The target is a carrier domain-containing protein from Gammaproteobacteria.

Target sequence: MTISSTTKEFILSCLEKVGVDNRKLAAIAQGADIYGPEGLLDSIHLVGFIAEMGEWMEARTEVSGSFFDILDGDLFENFKNINQIESLLSRRFSDVSFSS

Starting nanobody sequence: EVQLVESGGGLVQAGGSLRLSCAASGFTVSDALMGWYRQAPGKQRVVVASIFKRGVTLYPDSVKGRFTISRDNAKNTVYLQMNSLKPEDTAVYYCAKLDVTYYIELHWGQGTQVTVSS

Computed backbone of the complex, before any changes:
Amino acid sequence: MTISSTTKEFILSCLEKVGVDNRKLAAIAQGADIYGPEGLLDSIHLVGFIAEMGEWMEARTEVSGSFFDILDGDLFENFKNINQIESLLSRRFSDVSFSS
Amino acid sequence: EVQLVESGGGLVQAGGSLRLSCAASGFTVSDALMGWYRQAPGKQRVVVASIFKRGVTLYPDSVKGRFTISRDNAKNTVYLQMNSLKPEDTAVYYCAKLDVTYYIELHWGQGTQVTVSS
């Protein structure tokens, strides 16, 4: 299985919820660019994806920091692909389980 | 009915400033995900600023530090303050209300032209 982590499954679930189609989801799961010059998401879906992740984090009582601190860095670098997003989430929210 | 009316665009010299306004009706701006997008000729619309329901803001690197999104709940209006303008900022600027449920729903204004001369 090319998807190896609960965090990657969370990322894909949020992308699906904002309307990213199955062909794009499959490509993203295999490492295709998400955001940037070659990215599969336009700006609208990127903003929606970030909002969906934020809504999920706000529903959890265990989160102590601001989720949106992920926006402080370079958006093209940090949101380039699923591995970069997973790395960002793991660094910023190491105590959070991104499973149900 | 959701309506968004942009204003404040115009011609400005490089290095100058403009403030765009987006008067909203049919909903409360503080309850919504609001944003400013721009479209240069032959290009796709791209986000330049978003303000989330809780007031947190997002800016792409190209405008970070120069552009500021804000809202005035009493006037139900969203603003984009644009400083240190560059010719590459020339575009039609659109206000948008973005709903994320099962699929993205968007409501756009008509747009306001910003032209930055060198």

All structures and outcomes here are computed, so each verdict rests on a prediction rather than a laboratory measurement.

What happens when the binder's CDR3 loop takes the substitutions Y103G/I104L?

Result: Predicted affinity is higher than for the starting design, and both substitutions are kept. Binder Y103 lay against target G19, whereas the glycine only grazes target K17. Binder L104 covers target V18, I44 and H45, as the isoleucine did, and binder V100 gains contact with target A51. Removing the bulky ring may let the loop settle better, though this variant cannot separate the two changes.

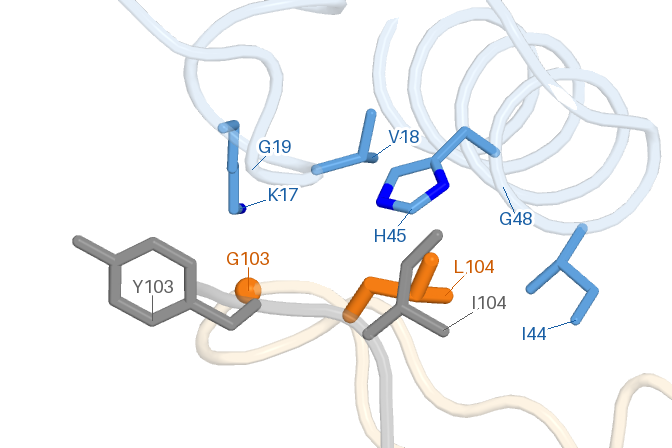
Y103G/I104L near target K17, V18, G19, I44 and H45, with old side chains in gray, new ones in orange and target residues in blue. Here and below, any dashes link polar atoms that lie close in one sampled model; some don't hold up in repeat predictions, and the text doesn't count them.

How does this design respond to L33N/R54S, in CDR1 and CDR2?

Result: The calculation favors the pair, which is carried forward. Binder position 33 trades nonpolar contact with target V47 for a hydrogen bond to target E55. Binder R54 rested against target E58, while the short serine only skims target E58 and F68. Elsewhere, binder F52 reaches target V47, binder L98 meets target G48, and binder V100 forms a backbone hydrogen bond with target K17. The benefit may come from this closer fit of the surrounding residues.

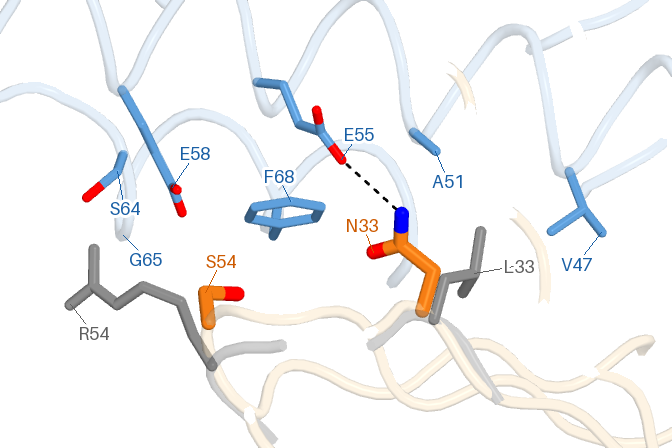
L33N/R54S with target V47, A51, E55, E58 and F68.

What if V56G removes a side chain from CDR2?

Result: This is expected to enhance affinity, and the variant becomes the best design so far. Binder V56 leaned on target F68, which the glycine hardly reaches. Binder S54 gains a hydrogen bond to target E58, while binder T101 loses a backbone hydrogen bond to target K17. Glycine allows backbone shapes that valine resists, so a better loop conformation may outweigh the lost contact.

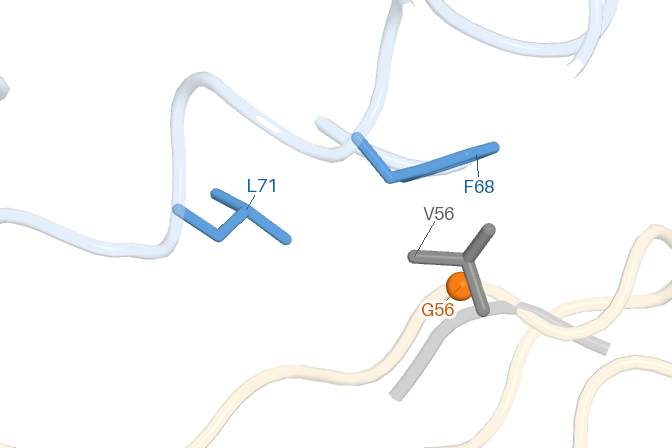
V56G beside target F68 and L71.

Does it matter if L104I restores the original residue at this CDR3 position?

Result: Predicted affinity is about the same, so L104 stays. Both isomers sit against target V18, I44 and H45, and isoleucine also reaches target G48. Their equivalence here suggests that Y103G was the useful half of the first variant.

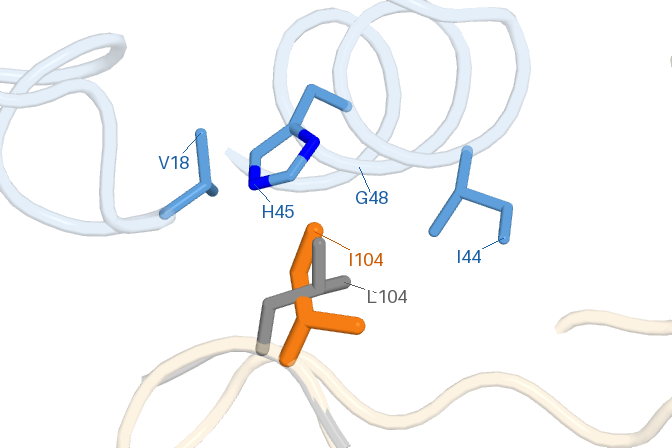
L104I among target V18, I44, H45 and G48.

What does S50R/K53M do in CDR2?

Result: It is strongly disfavored by the calculation and is dropped. In the best design so far, binder S50 lies at the edge of target V47, and binder K53 forms a salt bridge with target E55. The variant cannot be placed reliably on the target, so its contacts are unknown. Arginine may be too large and polar for the space beside target V47, and methionine cannot form a salt bridge, but neither is tested alone.

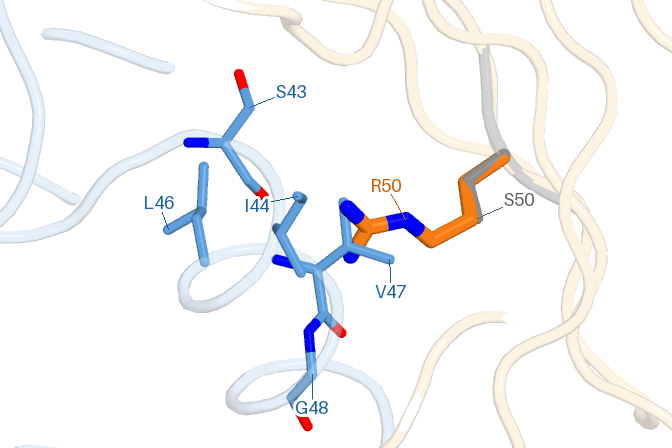
S50R near target S43, I44 and V47, with the variant superimposed on the earlier design's pose.

How does N33I/L58Y, spanning CDR1 and CDR2, compare with the best design so far?

Result: Predicted affinity is far lower, and neither substitution is kept. Binder I33 touches target A51 but gives up the hydrogen bond to target E55. Binder L58 nestled against target L71 and L75; the tyrosine keeps L75, loses L71 and hydrogen bonds to target Y35. Binder T101 also regains its backbone bond to target K17. These new bonds may be poor compensation for a disturbed leucine cluster, though either substitution could be responsible.

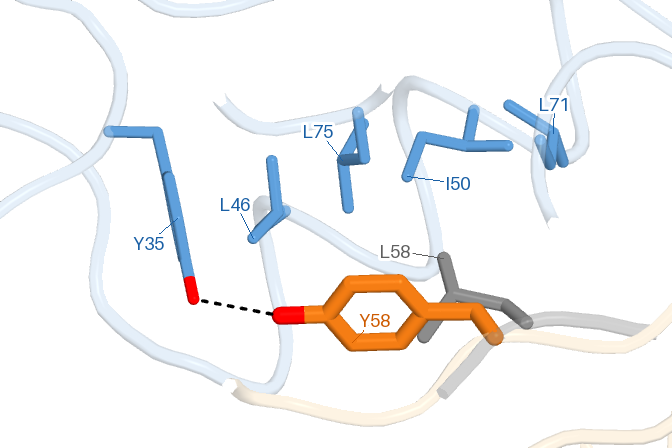
L58Y with target Y35, L46, I50, L71 and L75.

What follows when K53H puts a histidine in CDR2?

Result: The substitution is predicted to be tolerated, without a gain, and K53 remains. The lysine's salt bridge to target E55 gives way to hydrogen bonds with target E55 and E58. Binder N33 loses its own bond to E55, while binder T101 gains a backbone bond to target K17. The salt bridge appears replaceable, at least by another polar contact.

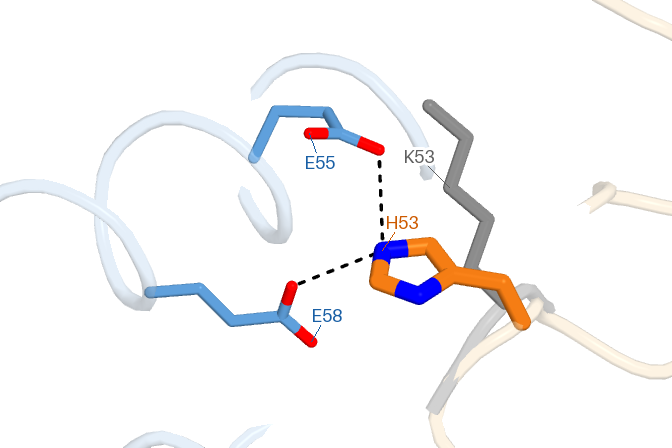
K53H facing target E55 and E58.

What is the effect of F52M/V100T, in CDR2 and CDR3?

Result: The pair is expected to reduce affinity and is set aside. Binder F52 spans target V47, I50, A51 and F68, whereas methionine holds only A51 and F68, although binder L58 picks up target I50. Binder T100 keeps target G48, adds target V18 and hydrogen bonds to target E52, but leaves target A51. Thinner coverage of the nonpolar surface is a plausible cause, and both changes could contribute.

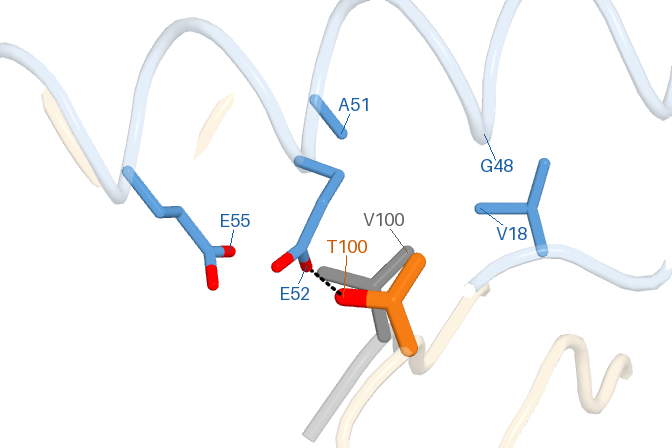
V100T with target V18, G48, A51 and E52.

Does adding a negative charge to CDR3 with G103D make a difference?

Result: The calculation is essentially indifferent, and G103 stays. Like the glycine, the aspartate only brushes target K17. Opposite charges are near each other, but no salt bridge appears.

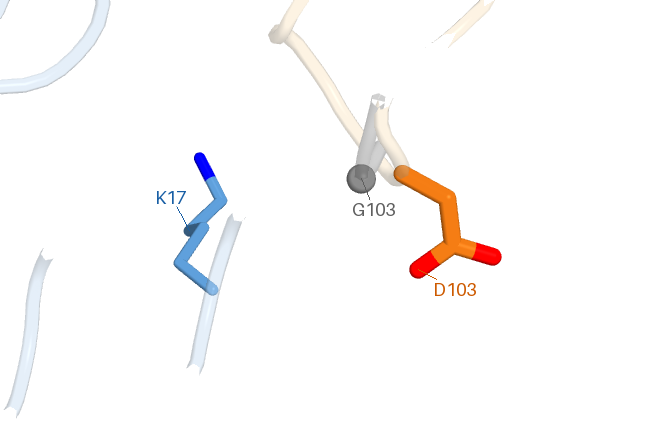
G103D beside target K17.

How does the binder fare with L58W/L98I, in CDR2 and CDR3?

Result: This variant is predicted to be damaging and is not adopted. Binder W58 contacts target Y35, L46 and L75 but misses target L71. Binder I98 retains target V47 and loses target G48. Binder S54 also loses its hydrogen bond to target E58, while binder N33, S54 and L104 gain contact with target A51, F68 and G48, respectively. Shape may matter more than added contact, although the two substitutions cannot be judged separately.

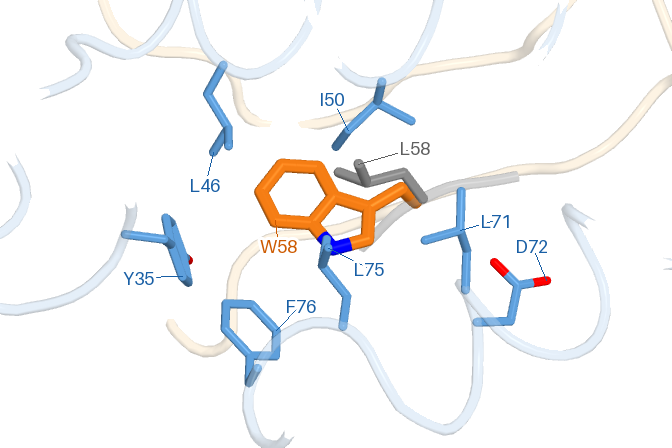
L58W among target Y35, L46, L71 and L75.

What about G103E, which gives CDR3 a longer acidic side chain?

Result: Predicted affinity is effectively unchanged, so the glycine is retained. Despite its extra reach, glutamate makes only glancing contact with target K17. Neither acid turns that lysine into a useful partner.

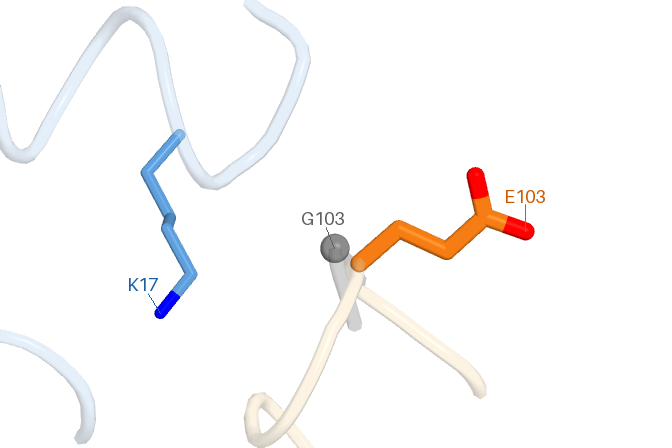
G103E beside target K17.

What happens when L104S places a small polar residue in CDR3?

Result: Predicted affinity is lower, and L104 is kept. The leucine covered target V18, I44 and H45, while serine finds no lasting partner. Other contacts disappear too: binder N33 with target E55, binder L98 with target G48, and binder V100 with target A51. Since isoleucine serves as well as leucine, this position seems to need a sizeable nonpolar side chain that steadies the surrounding interface.

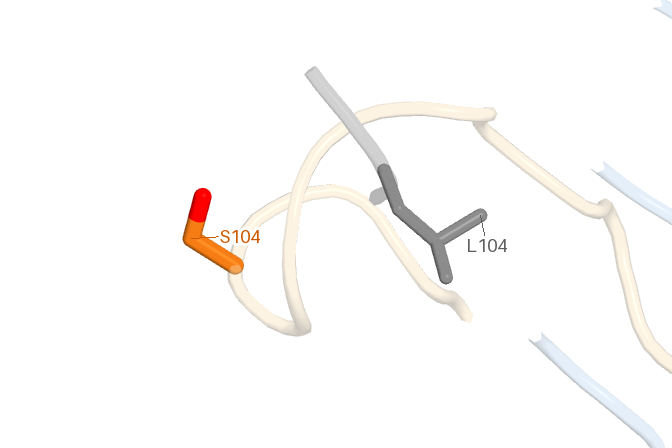
L104S, with the old binder superimposed on the new pose and no target residue near enough to draw.

Does the extra carbon of V100I in CDR3 change the prediction?

Result: It is predicted to be tolerated but brings no advantage, so V100 remains. Both residues touch target A51 and E52, and isoleucine exchanges target G48 for target E55. The contact shifts along the target helix rather than growing.

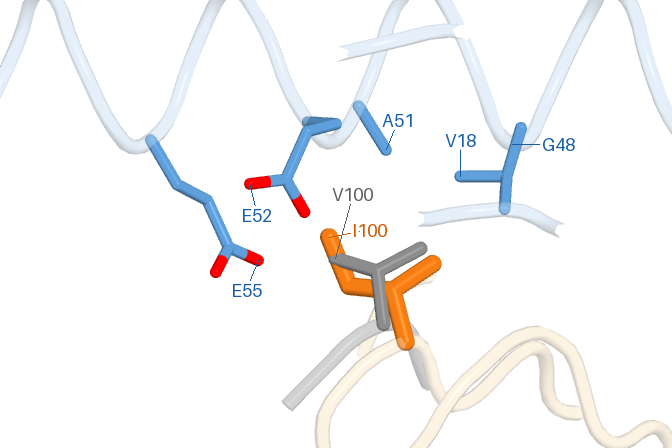
V100I with target G48, A51, E52 and E55.

How does a more flexible side chain, introduced by L98M, behave in CDR3?

Result: The calculation rates it about level with the best design so far, which keeps L98. Methionine lies over target V47 and G48 just as leucine does, and binder T101 gains a backbone hydrogen bond to target K17. A nonpolar chain of similar size appears to do the same job.

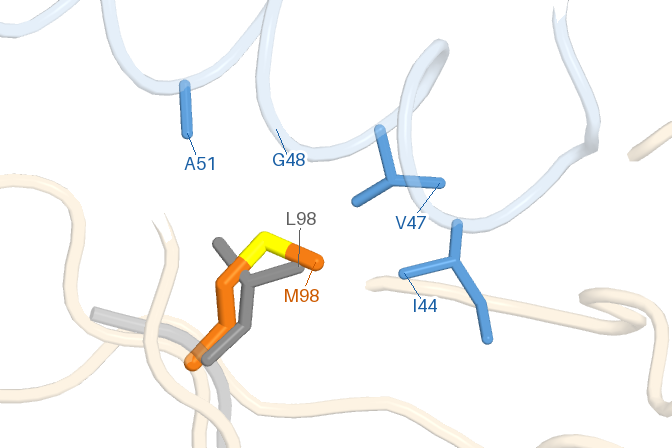
L98M with target I44, V47, G48 and A51.

What if N33S/S54A shortens side chains in CDR1 and CDR2?

Result: Affinity is expected to stay about the same, and the pair is not taken up. Binder N33 and S54 hydrogen bonded to target E55 and E58, respectively. Now S33 merely skims target A51, and A54 skims target E58 and F68. Those bonds therefore seem dispensable, perhaps because water satisfies the glutamates equally well. The earlier gain from L33N/R54S may have owed more to removing the original side chains.

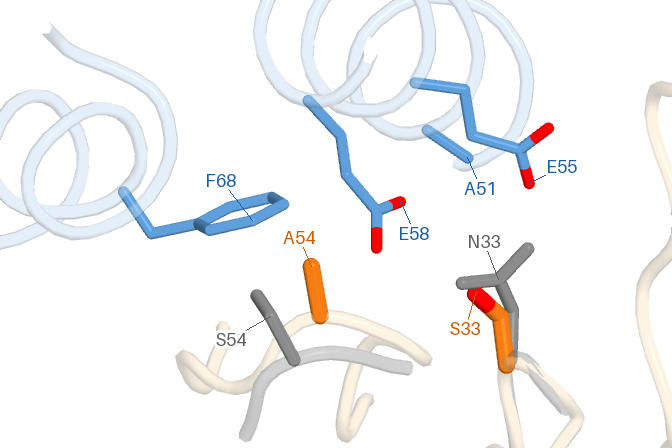
N33S/S54A near target A51, E55, E58 and F68.

What comes of combining L98Y/L104V within CDR3?

Result: The calculation disfavors the combination, and both leucines stay. Binder Y98 adds target I44 to its contacts with target V47 and G48, while binder V104 holds target V18 and I44 but falls short of H45. Binder V100 loses target G48 and A51, and binder N33 loses its bond to target E55. The ring may displace the loop, the valine may be too short, or both.

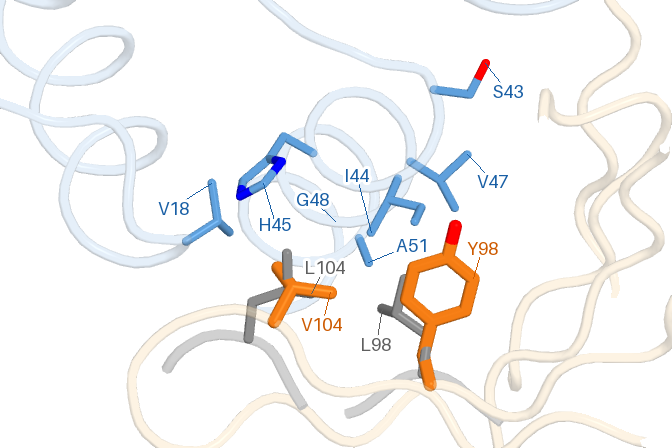
L98Y/L104V with target V18, I44, H45, V47 and G48.

What does an aromatic ring do in CDR3 when introduced by T101Y?

Result: The substitution is predicted to be neutral, and T101 is retained. The threonine scarcely reached target K17, and the tyrosine has no consistent target contact. Binder V100 gains target V18 but loses target A51, the backbones of binder G103 and target K17 form a hydrogen bond, and binder N33 releases target E55. These shifts may roughly cancel.

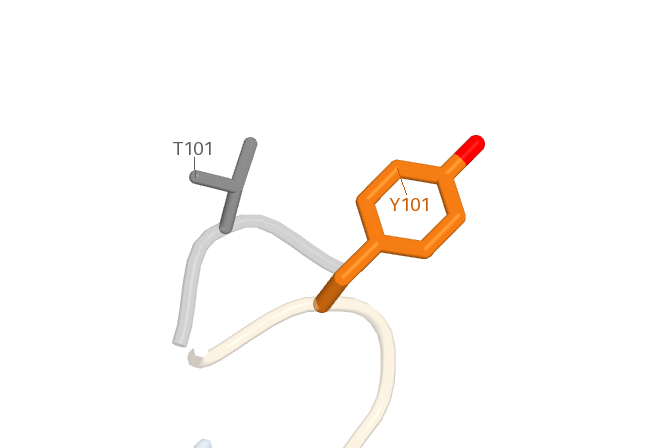
T101Y, with the old binder superimposed on the new pose and no target residue near enough to draw.

How does CDR2 respond to S54K/L58Y?

Result: The pair is expected to reduce affinity and is discarded. Binder K54 rests against target E58 and F68 without the serine's hydrogen bond. Binder Y58 touches target L46, V47 and L75, again missing L71. In the binder's framework, K64 loses a hydrogen bond to the backbone of target G73, and D61 moves away from the like charge of target D74. Loss of target L71 recurs with large rings at binder position 58, making it a plausible but unproven cause.

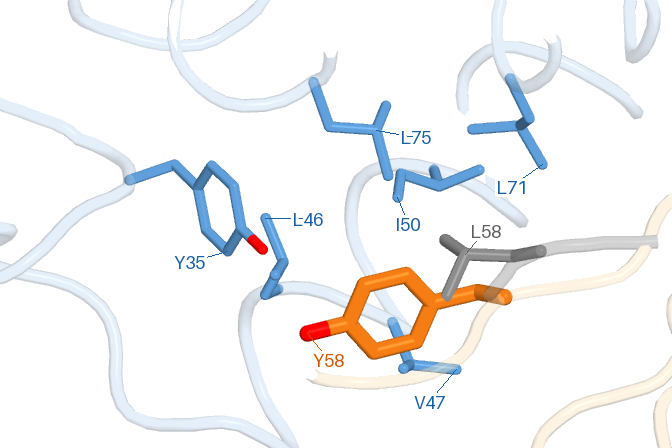
L58Y among target L46, V47, L71 and L75.

What is predicted for F52D/L58Y, also in CDR2?

Result: It is predicted to be severely damaging and is not kept. Binder F52 covered target V47, I50, A51 and F68, and binder L58 covered target L71 and L75. No dependable arrangement emerges for the variant, so new contacts cannot explain the outcome. Aspartate is probably costly against such a nonpolar patch, and the tyrosine may add to the penalty.

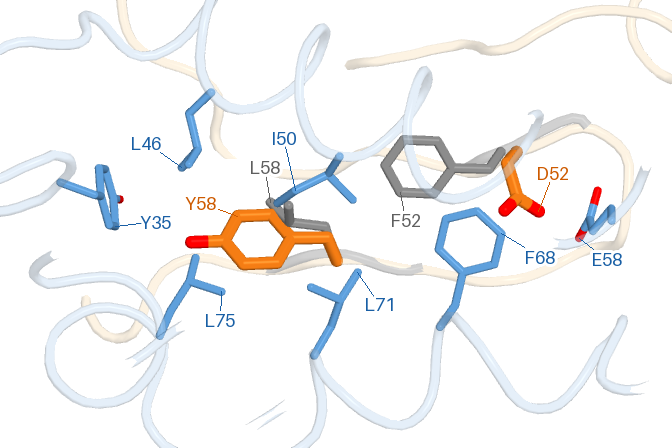
F52D/L58Y near target I50, F68, L71 and L75, with the variant superimposed on the earlier design's pose.

The best design overall carries L33N/R54S/V56G/Y103G/I104L. Its predicted affinity is far higher than that of the starting design, and its interface is modelled with confidence.

Final sequence: EVQLVESGGGLVQAGGSLRLSCAASGFTVSDANMGWYRQAPGKQRVVVASIFKSGGTLYPDSVKGRFTISRDNAKNTVYLQMNSLKPEDTAVYYCAKLDVTYGLELHWGQGTQVTVSS

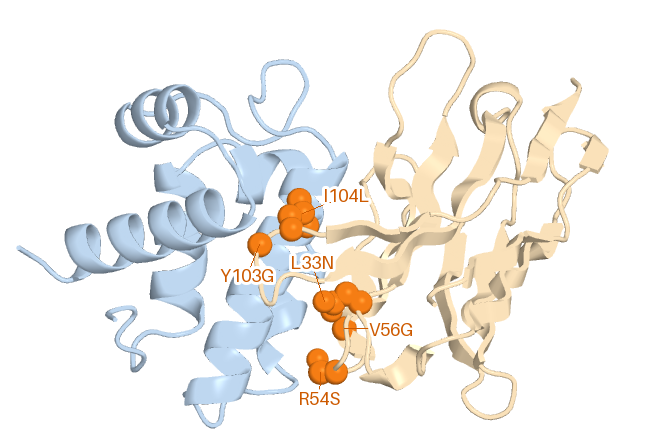
The whole final complex, with the target in pale blue, the binder in pale orange and side chains that differ from the start as orange spheres.

Against this target, the predictions favor well-fitted nonpolar side chains on its helices. Binder position 52 suits phenylalanine, spread over target V47, I50, A51 and F68, and binder position 58 suits leucine, against target L71 and L75. In the binder's CDR3, they favor leucine or isoleucine at 104 for target V18, I44 and H45, and accept leucine or methionine at 98 and valine or isoleucine at 100. The framework, which was not varied, completes the interface: binder Y37 and W108 join L106 of CDR3 around target I44, binder V47 meets target S43 and V47, and binder D61 and K64 hydrogen bond to the target backbone.

The polar edge is more forgiving. Near target E55 and E58, the predictions accept small residues at binder positions 33 and 54 and lysine or histidine at 53. They favor glycine at binder position 56, while glycine and the acids serve equally at 103. They disfavor serine at 104 and every variant with a large aromatic residue at 58, though those always carried a second substitution. With the same caveat, the binder changes to avoid include replacing F52, S50R/K53M and L98Y/L104V.